Researcher: The target is a DUF1643 domain-containing protein from Bacillales.

Target sequence: MPMPYPPFANVIKAVKEHVVDGIWLRDWLEVSINKEASNTVLYILMNPSKADQEECDDTVEKLLNFTMDQSNDKDSVIPDVGTVIIVNLFPFYKTESNKLYEVLLELTEKRGGYEDLMKANMRKIRKAIKKSQYIVLGWGDAPKHVDEWHHRELCSGILKVLHKSDDKQVFVFHSTREKTVTRKRNPRHPIIISLKGLEKCKIKPMYTVQVR

Starting minibinder: MLPLLWSIYDAYLDFKEGLSKEETKKRLKEVKEKYKDLEVAQYLFSYFDPEDFDPEEFEKFAKKVRKVYDKAVQ

Predicted complex (target, then binder):
């Protein structure tokens, strides 16, 4: 049963490509939520679940509704948002991030690897950062069996770009029930927390995330 | 080389956030053993002995690690 996008949402583009044997990637999802508003918010997450040009998913729906609410609140830290961009550390579709390693193993076995796809994805992330005024980090800890150091390299690369980007405001998700960052100092993913807002964050030495 | 540097610096950050001296020593000993064959690890641990743990010297050590990291990623 395909999930519809919220009525206010108009998908500008979802760059979805077949890679090999039922493995798909999405390296860009761009959704208009208000043609009259000026700002773009970028969400950088772990990997896509299902959402594409035609159908939404639980995470994207939650973020679009959250963004609309925040944009309409004059006291919000992200007012006047017309466009949402969603990119990911890993561009490969897998609903459960803790099973993403299966996709990576299959890419290695059937394609000889995925490093070129990761580099192209990182270029897309950097492009999305340039286009956006508000950057929200929500990639979480490295998933089960994903190389923790590869995850850390991806995160550090993005944080290095953001550290040099004086004109961007960087946030993590705020929840009343959980600490804003994980014990490993990663920004929490939005799907399983009670979203109350955003917290502005600092990028510490060696490119780690700290609230305040 | 980067996993080594991150492992040391993460231990430092955790120590500043309340990790005990004994747990910090344990982590640093494990890191030293894991990377004992890397020349950069031999160099770094020549400046700091986890068995003779001193918080002030650990902070100096963490700053040295950060400088090595900054050069490695520039």
């Amino acid at each position: 049963m395909p999930m519809p996008y919220p009525p206010f949402a108009n998908v500008i583009k979802a760059v979805k490509e077949h890679v090999v044997d039922g493995i798909w990637l999405r390296d860009w999802l761009e959704v208009s939520i208000n043609k009259e508003a000026s700002n773009t918010v970028l969400y950088i997450l772990m990997n896509p679940s299902k959402a594409d040009q035609e159908e939404c998913d639980d995470t994207v729906e939650k973020l679009l509704n959250f963004t609309m609410d925040q944009s309409n609140d004059k006291d919000s830290v992200i007012p006047d948002v017309g466009t949402v961009i969603i990119v990911n550390l890993f561009p490969f579709y897998k609903t459960e991030s803790n099973k993403l390693y299966e996709v990576l193993l299959e890419l290695t076995e059937k394609r000889g690897g995925y490093e070129d796809l990761m580099k192209a994805n990182m270029r897309k992330i950097r492009k999305a950062i340039k286009k956006s005024q508000y950057i929200v980090l929500g990639w979480g800890d490295a998933p089960k069996h994903v190389d923790e150091w590869h995850h850390r390299e991806l995160c550090s690369g993005i944080l290095k770009v953001l550290h040099k980007s004086d004109d961007k405001q960087v946030f993590v998700f705020h929840s009343t029930r959980e600490k804003t960052v994980t014990r490993k100092r990663n920004p929490r993913h939005p799907i399983i927390i009670s979203l109350k807002g955003l917290e502005k964050c600092k990028i510490k030495p060696m490119y780690t995330v700290q609230v305040r | 080389m980067l996993p080594l540097l991150w492992s040391i610096y993460d231990a430092y950050l955790d120590f500043k956030e309340g990790l005990s001296k004994e747990e910090t020593k344990k982590r640093l000993k494990e890191v030293k053993e894991k990377y004992k064959d890397l020349e950069v690890a031999q160099y770094l641990f020549s400046y700091f002995d986890p068995e003779d743990f001193d918080p002030e010297e650990f902070e100096k050590f963490a700053k040295k690690v950060r400088k090595v990291y900054d050069k490695a990623v520039q």

Modeller: Every structure and binding outcome here is a computed prediction, not a measurement.

Researcher: In the binder's first helix, L2 only grazes the target's E153. What does L2F do?

Modeller: Predicted affinity is essentially unchanged. Phenylalanine also just brushes E153, so the extra bulk probably finds little to rest against. The starting design remains the incumbent, the best so far.

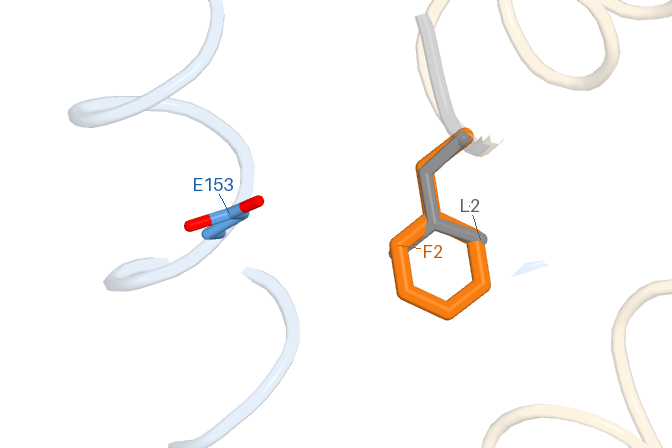
L2F beside the target's E153, with the old side chain gray, the new one orange and target residues blue. Only one of the repeated predictions is pictured each time, with dashes for its possible hydrogen bonds; the text counts only contacts that most of the models share.

Researcher: E17, on the same helix, forms a salt bridge with the target's R185. What about E17K?

Modeller: Predicted affinity falls sharply, and the binder cannot be placed reliably. Reversing the charge likely turns attraction to the arginine into repulsion. The mutation is dropped.

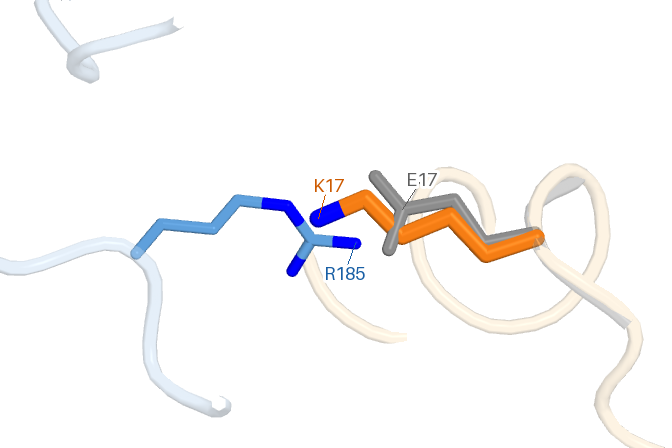
E17K laid onto the earlier design's pose, with the target's R185.

Researcher: Y69, in the binder's fourth helix, lies against the target's M206 and Y207. How does Y69F fare?

Modeller: It is predicted to strengthen binding and becomes the incumbent. The ring keeps the same partners, so the contacts don't explain the gain. Perhaps this largely nonpolar patch suits a ring with no hydroxyl to bury.

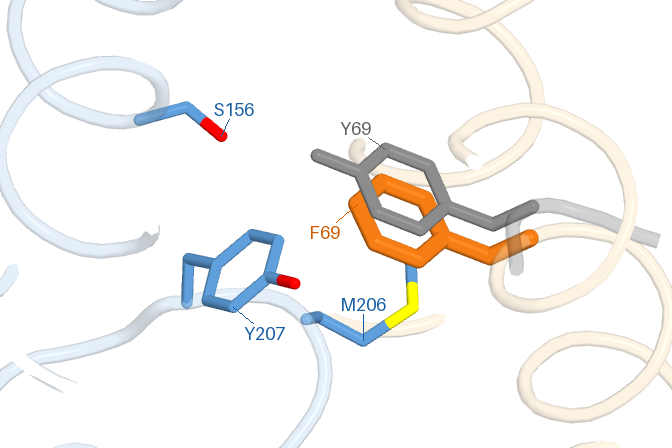
Y69F with the target's S156, M206 and Y207.

Researcher: Back in the first helix, L13 rests on the target's R185. What happens with L13F?

Modeller: This design is predicted to weaken binding, so the incumbent stands. The ring touches R185 and also the target's K204, but reaching a flexible, charged lysine may be a poor use of an aromatic group.

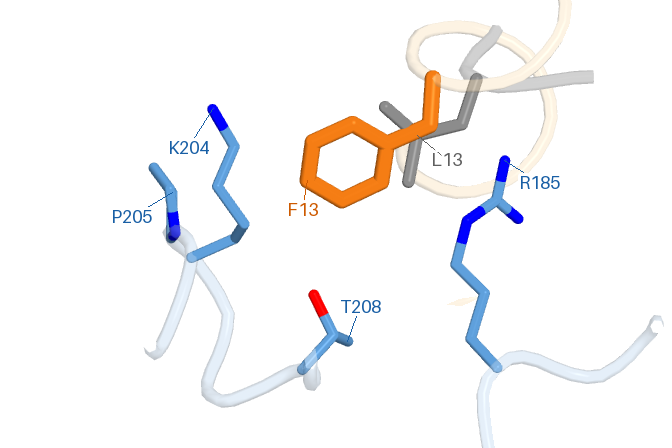
L13F with the target's R185, K204, P205 and T208.

Researcher: The binder's W6 spreads from the first helix across the target's W149, R152, E153, S156 and M206. And W6V?

Modeller: It is predicted to be severely damaging and is discarded. No dependable model of the complex emerges. A small, branched valine presumably cannot cover the surface that tryptophan's broad ring spans between the target's helix and loop.

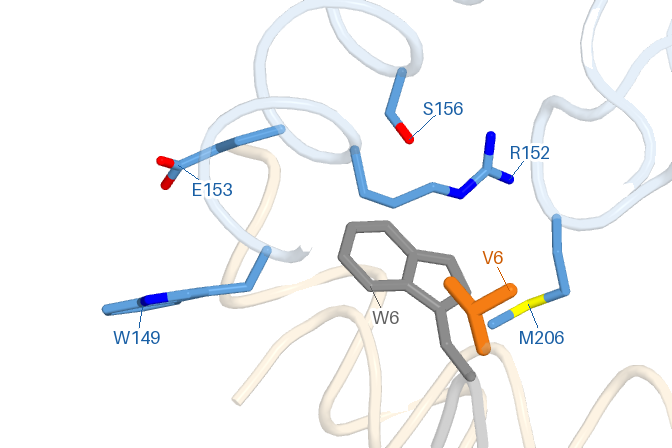
W6V with the target's W149, R152, E153, S156 and M206.

Researcher: D14, about a turn from E17, also pairs with the target's R185. What comes of D14Y?

Modeller: Predicted affinity drops steeply, leaving the binder's position uncertain. Tyrosine removes a negative charge and adds bulk beside the arginine's loop, and either could be responsible. D14 stays.

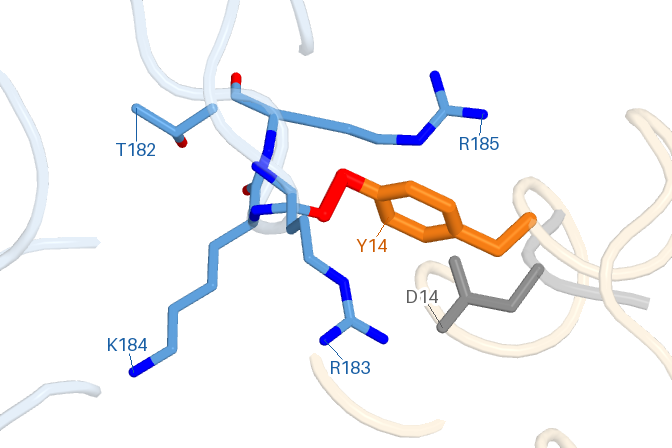
D14Y with the target's T182, R183, K184 and R185.

Researcher: R66, in the binder's fourth helix, leans on the target's P205. What does R66E give?

Modeller: Predicted affinity rises, and the new incumbent carries Y69F and R66E. Glutamate still touches P205, while the binder's V65 now meets the target's M206. No new salt bridge appears, but a negative charge may sit more comfortably than a positive one near the target's K204.

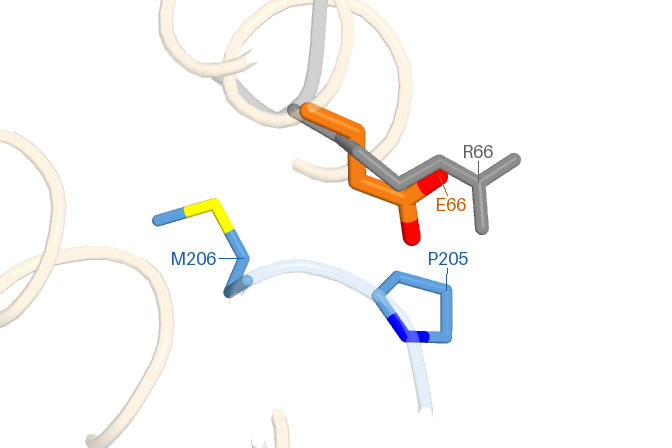
R66E with the target's P205 and M206.

Researcher: With E66 in place, L13 still rests on the target's R185. How does L13F do in this background?

Modeller: Here it is predicted to strengthen binding greatly, and it joins the incumbent. F13 lies against the target's R185, P205, T208 and Q210. The binder's W6 packs against M206 and hydrogen-bonds to its backbone, and Y9 reaches P205, although V65 leaves M206.

Only R66E separates this from the earlier L13F design, so the ring's value depends on position 66. Glutamate there may let the binder settle differently against the loop, giving the ring a better seat.

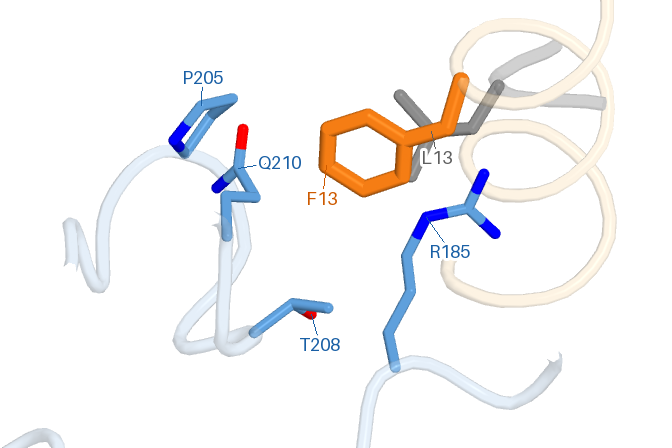
L13F with the target's R185, P205, T208 and Q210.

Researcher: The incumbent retains the salt bridge from E17 to the target's R185. What about E17L?

Modeller: It is predicted to weaken binding substantially and is set aside. Leucine makes no lasting contact with the target. The binder's D10 picks up R185, but Y9 and F13 lose P205, and E66 loses M206. Since both lysine and neutral leucine do badly, the negative charge itself probably matters.

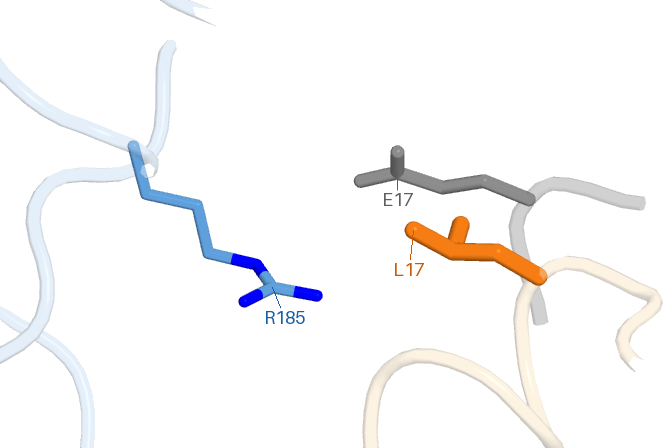
E17L with the target's R185.

Researcher: The binder's F69 sits on the target's M206 and Y207. How does F69M compare?

Modeller: Predicted affinity falls a long way, with no trustworthy binding arrangement, so F69 is kept. Methionine is hydrophobic too, which suggests the patch needs the flat, rigid shape that phenylalanine and tyrosine share.

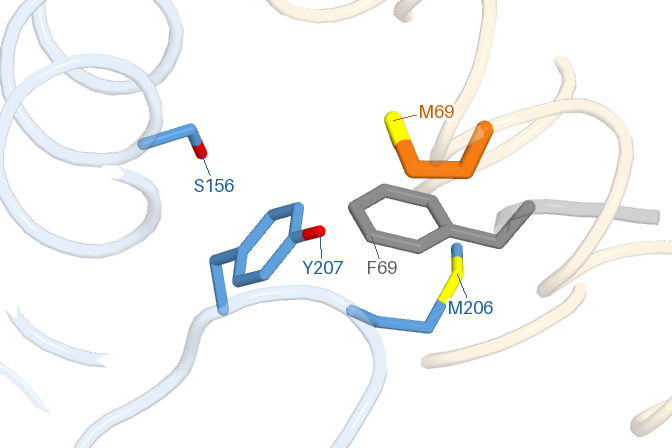
F69M with the target's S156, M206 and Y207.

Researcher: The binder's F13 contacts the target's R185, P205, T208 and Q210. What does F13N do?

Modeller: It is predicted to be highly damaging, and the incumbent holds. Asparagine keeps R185 and hydrogen-bonds to the target's K204, but gives up the ring's other partners. The binder's V65 regains M206, while Y9 loses P205, V73 loses Y207, and D70 loses its salt bridge to K204. A small polar group apparently cannot replace the ring's packing.

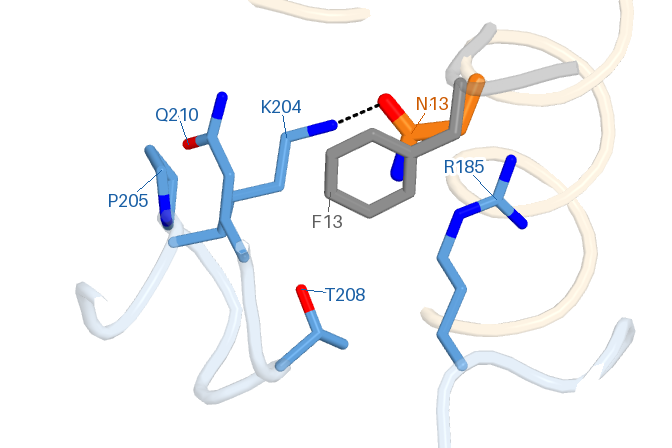
F13N with the target's R185, K204, P205, T208 and Q210.

Researcher: The binder's W6 now covers the target's W149, R152, E153, S156 and M206, and hydrogen-bonds to the M206 backbone. And W6R?

Modeller: Predicted affinity plunges and the complex is poorly defined, so W6 stays. Arginine is long and can donate hydrogen bonds, but it would bring positive charge near R152. Taken with valine, this suggests the site needs the broad aromatic face.

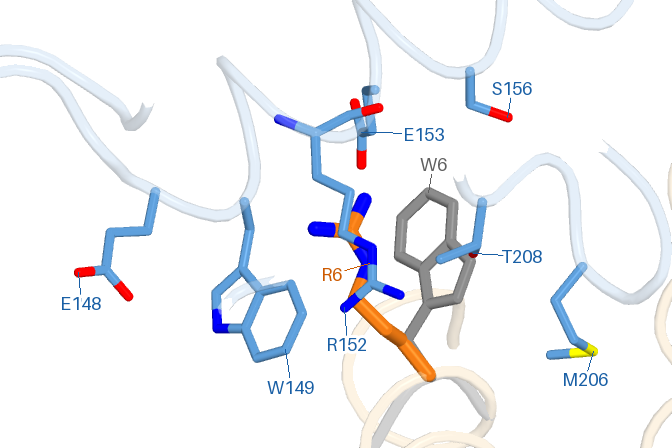
W6R laid onto the earlier design's pose, with the target's E148, W149, R152, E153, S156, M206 and T208.

Researcher: What if F13, against the target's R185, P205, T208 and Q210, is changed by F13I?

Modeller: That is predicted to weaken binding markedly and is not kept. Isoleucine touches only R185, and the binder's V65, Y9, V73 and D70 change contacts just as with asparagine. Hydrophobicity alone seems insufficient: like leucine, isoleucine probably lacks the ring's reach.

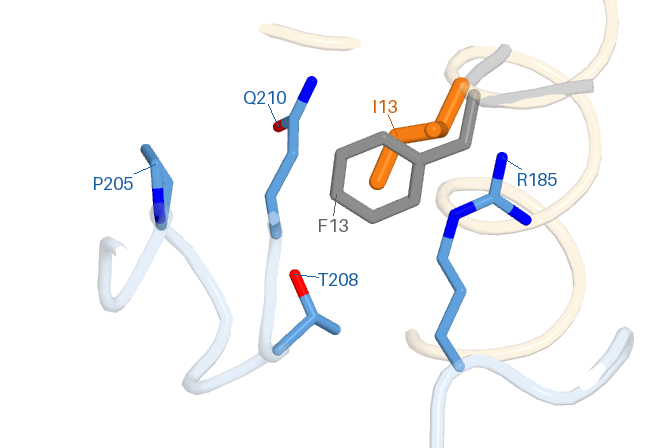
F13I with the target's R185, P205, T208 and Q210.

Researcher: D10, in the binder's first helix, makes a salt bridge with the target's R152. What follows from D10E?

Modeller: It is predicted to be very damaging, so D10 remains. Glutamate loses R152 and merely skims R185. The binder's W6 gains T208 but loses E153, S156 and its hydrogen bond to M206. New links from the binder's E66 to K204 and D70 to K160 don't compensate. The charge is unchanged, so the extra methylene likely spoils the geometry.

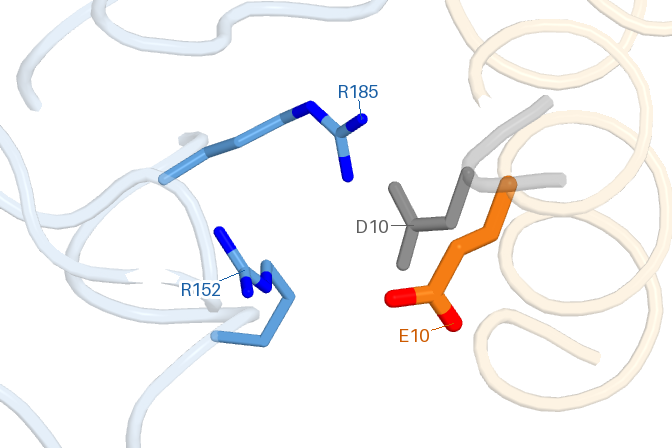
D10E with the target's R152 and R185.

Researcher: L5, also in the first helix, makes only glancing contact with the target's M206. What about L5Y?

Modeller: It is predicted to be tolerated, with no clear gain, so the incumbent is unchanged. Tyrosine hardly reaches M206 either, suggesting this position lies at the interface's rim.

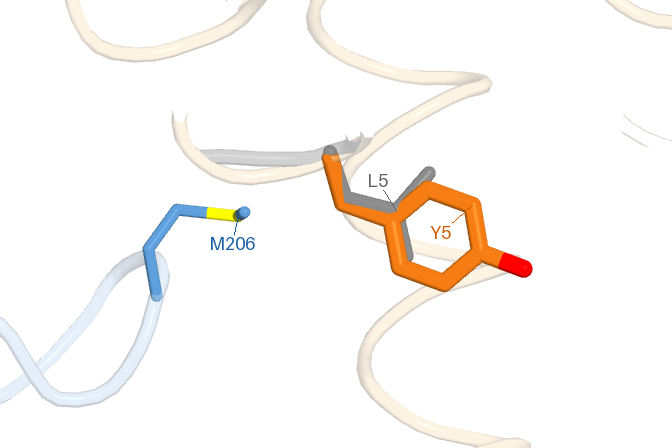
L5Y with the target's M206.

Researcher: Which design is best overall?

Modeller: The one combining Y69F, R66E and L13F. Its complex is confidently modelled, and it is predicted to bind far more strongly than the starting design.

Final sequence: MLPLLWSIYDAYFDFKEGLSKEETKKRLKEVKEKYKDLEVAQYLFSYFDPEDFDPEEFEKFAKKVEKVFDKAVQ

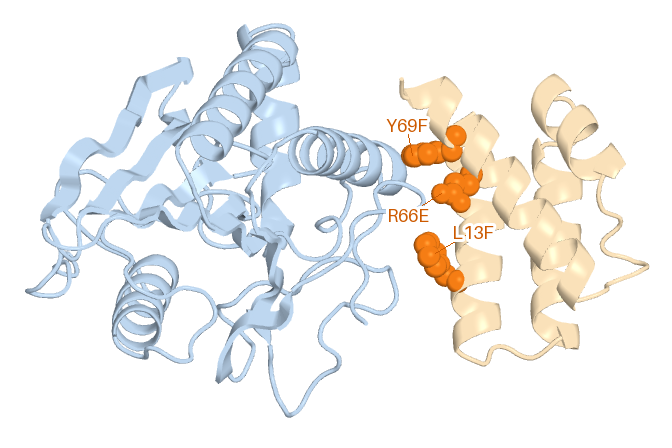
The whole final complex, with the target pale blue, the binder pale orange and side chains that differ from the start as orange spheres.

Researcher: What does this target want from a binder?

Modeller: The predictions favor aromatic rings around the target's loop from P205 to Q210. Tryptophan at binder position 6 spans from M206 to the helix bearing W149. Phenylalanine at 69 covers M206 and Y207. Phenylalanine at 13 reaches from R185 to P205, T208 and Q210, helping with glutamate at 66 but not with arginine there.

They also favor acidic partners for the target's arginines: a short aspartate at binder position 10 for R152, and D14 and E17 for R185. Extra aromatic bulk at 2 or 5 brings no predicted benefit. They argue against replacing the rings at 6, 13 and 69 with nonaromatic side chains, lengthening D10, or removing or reversing the charges facing R185.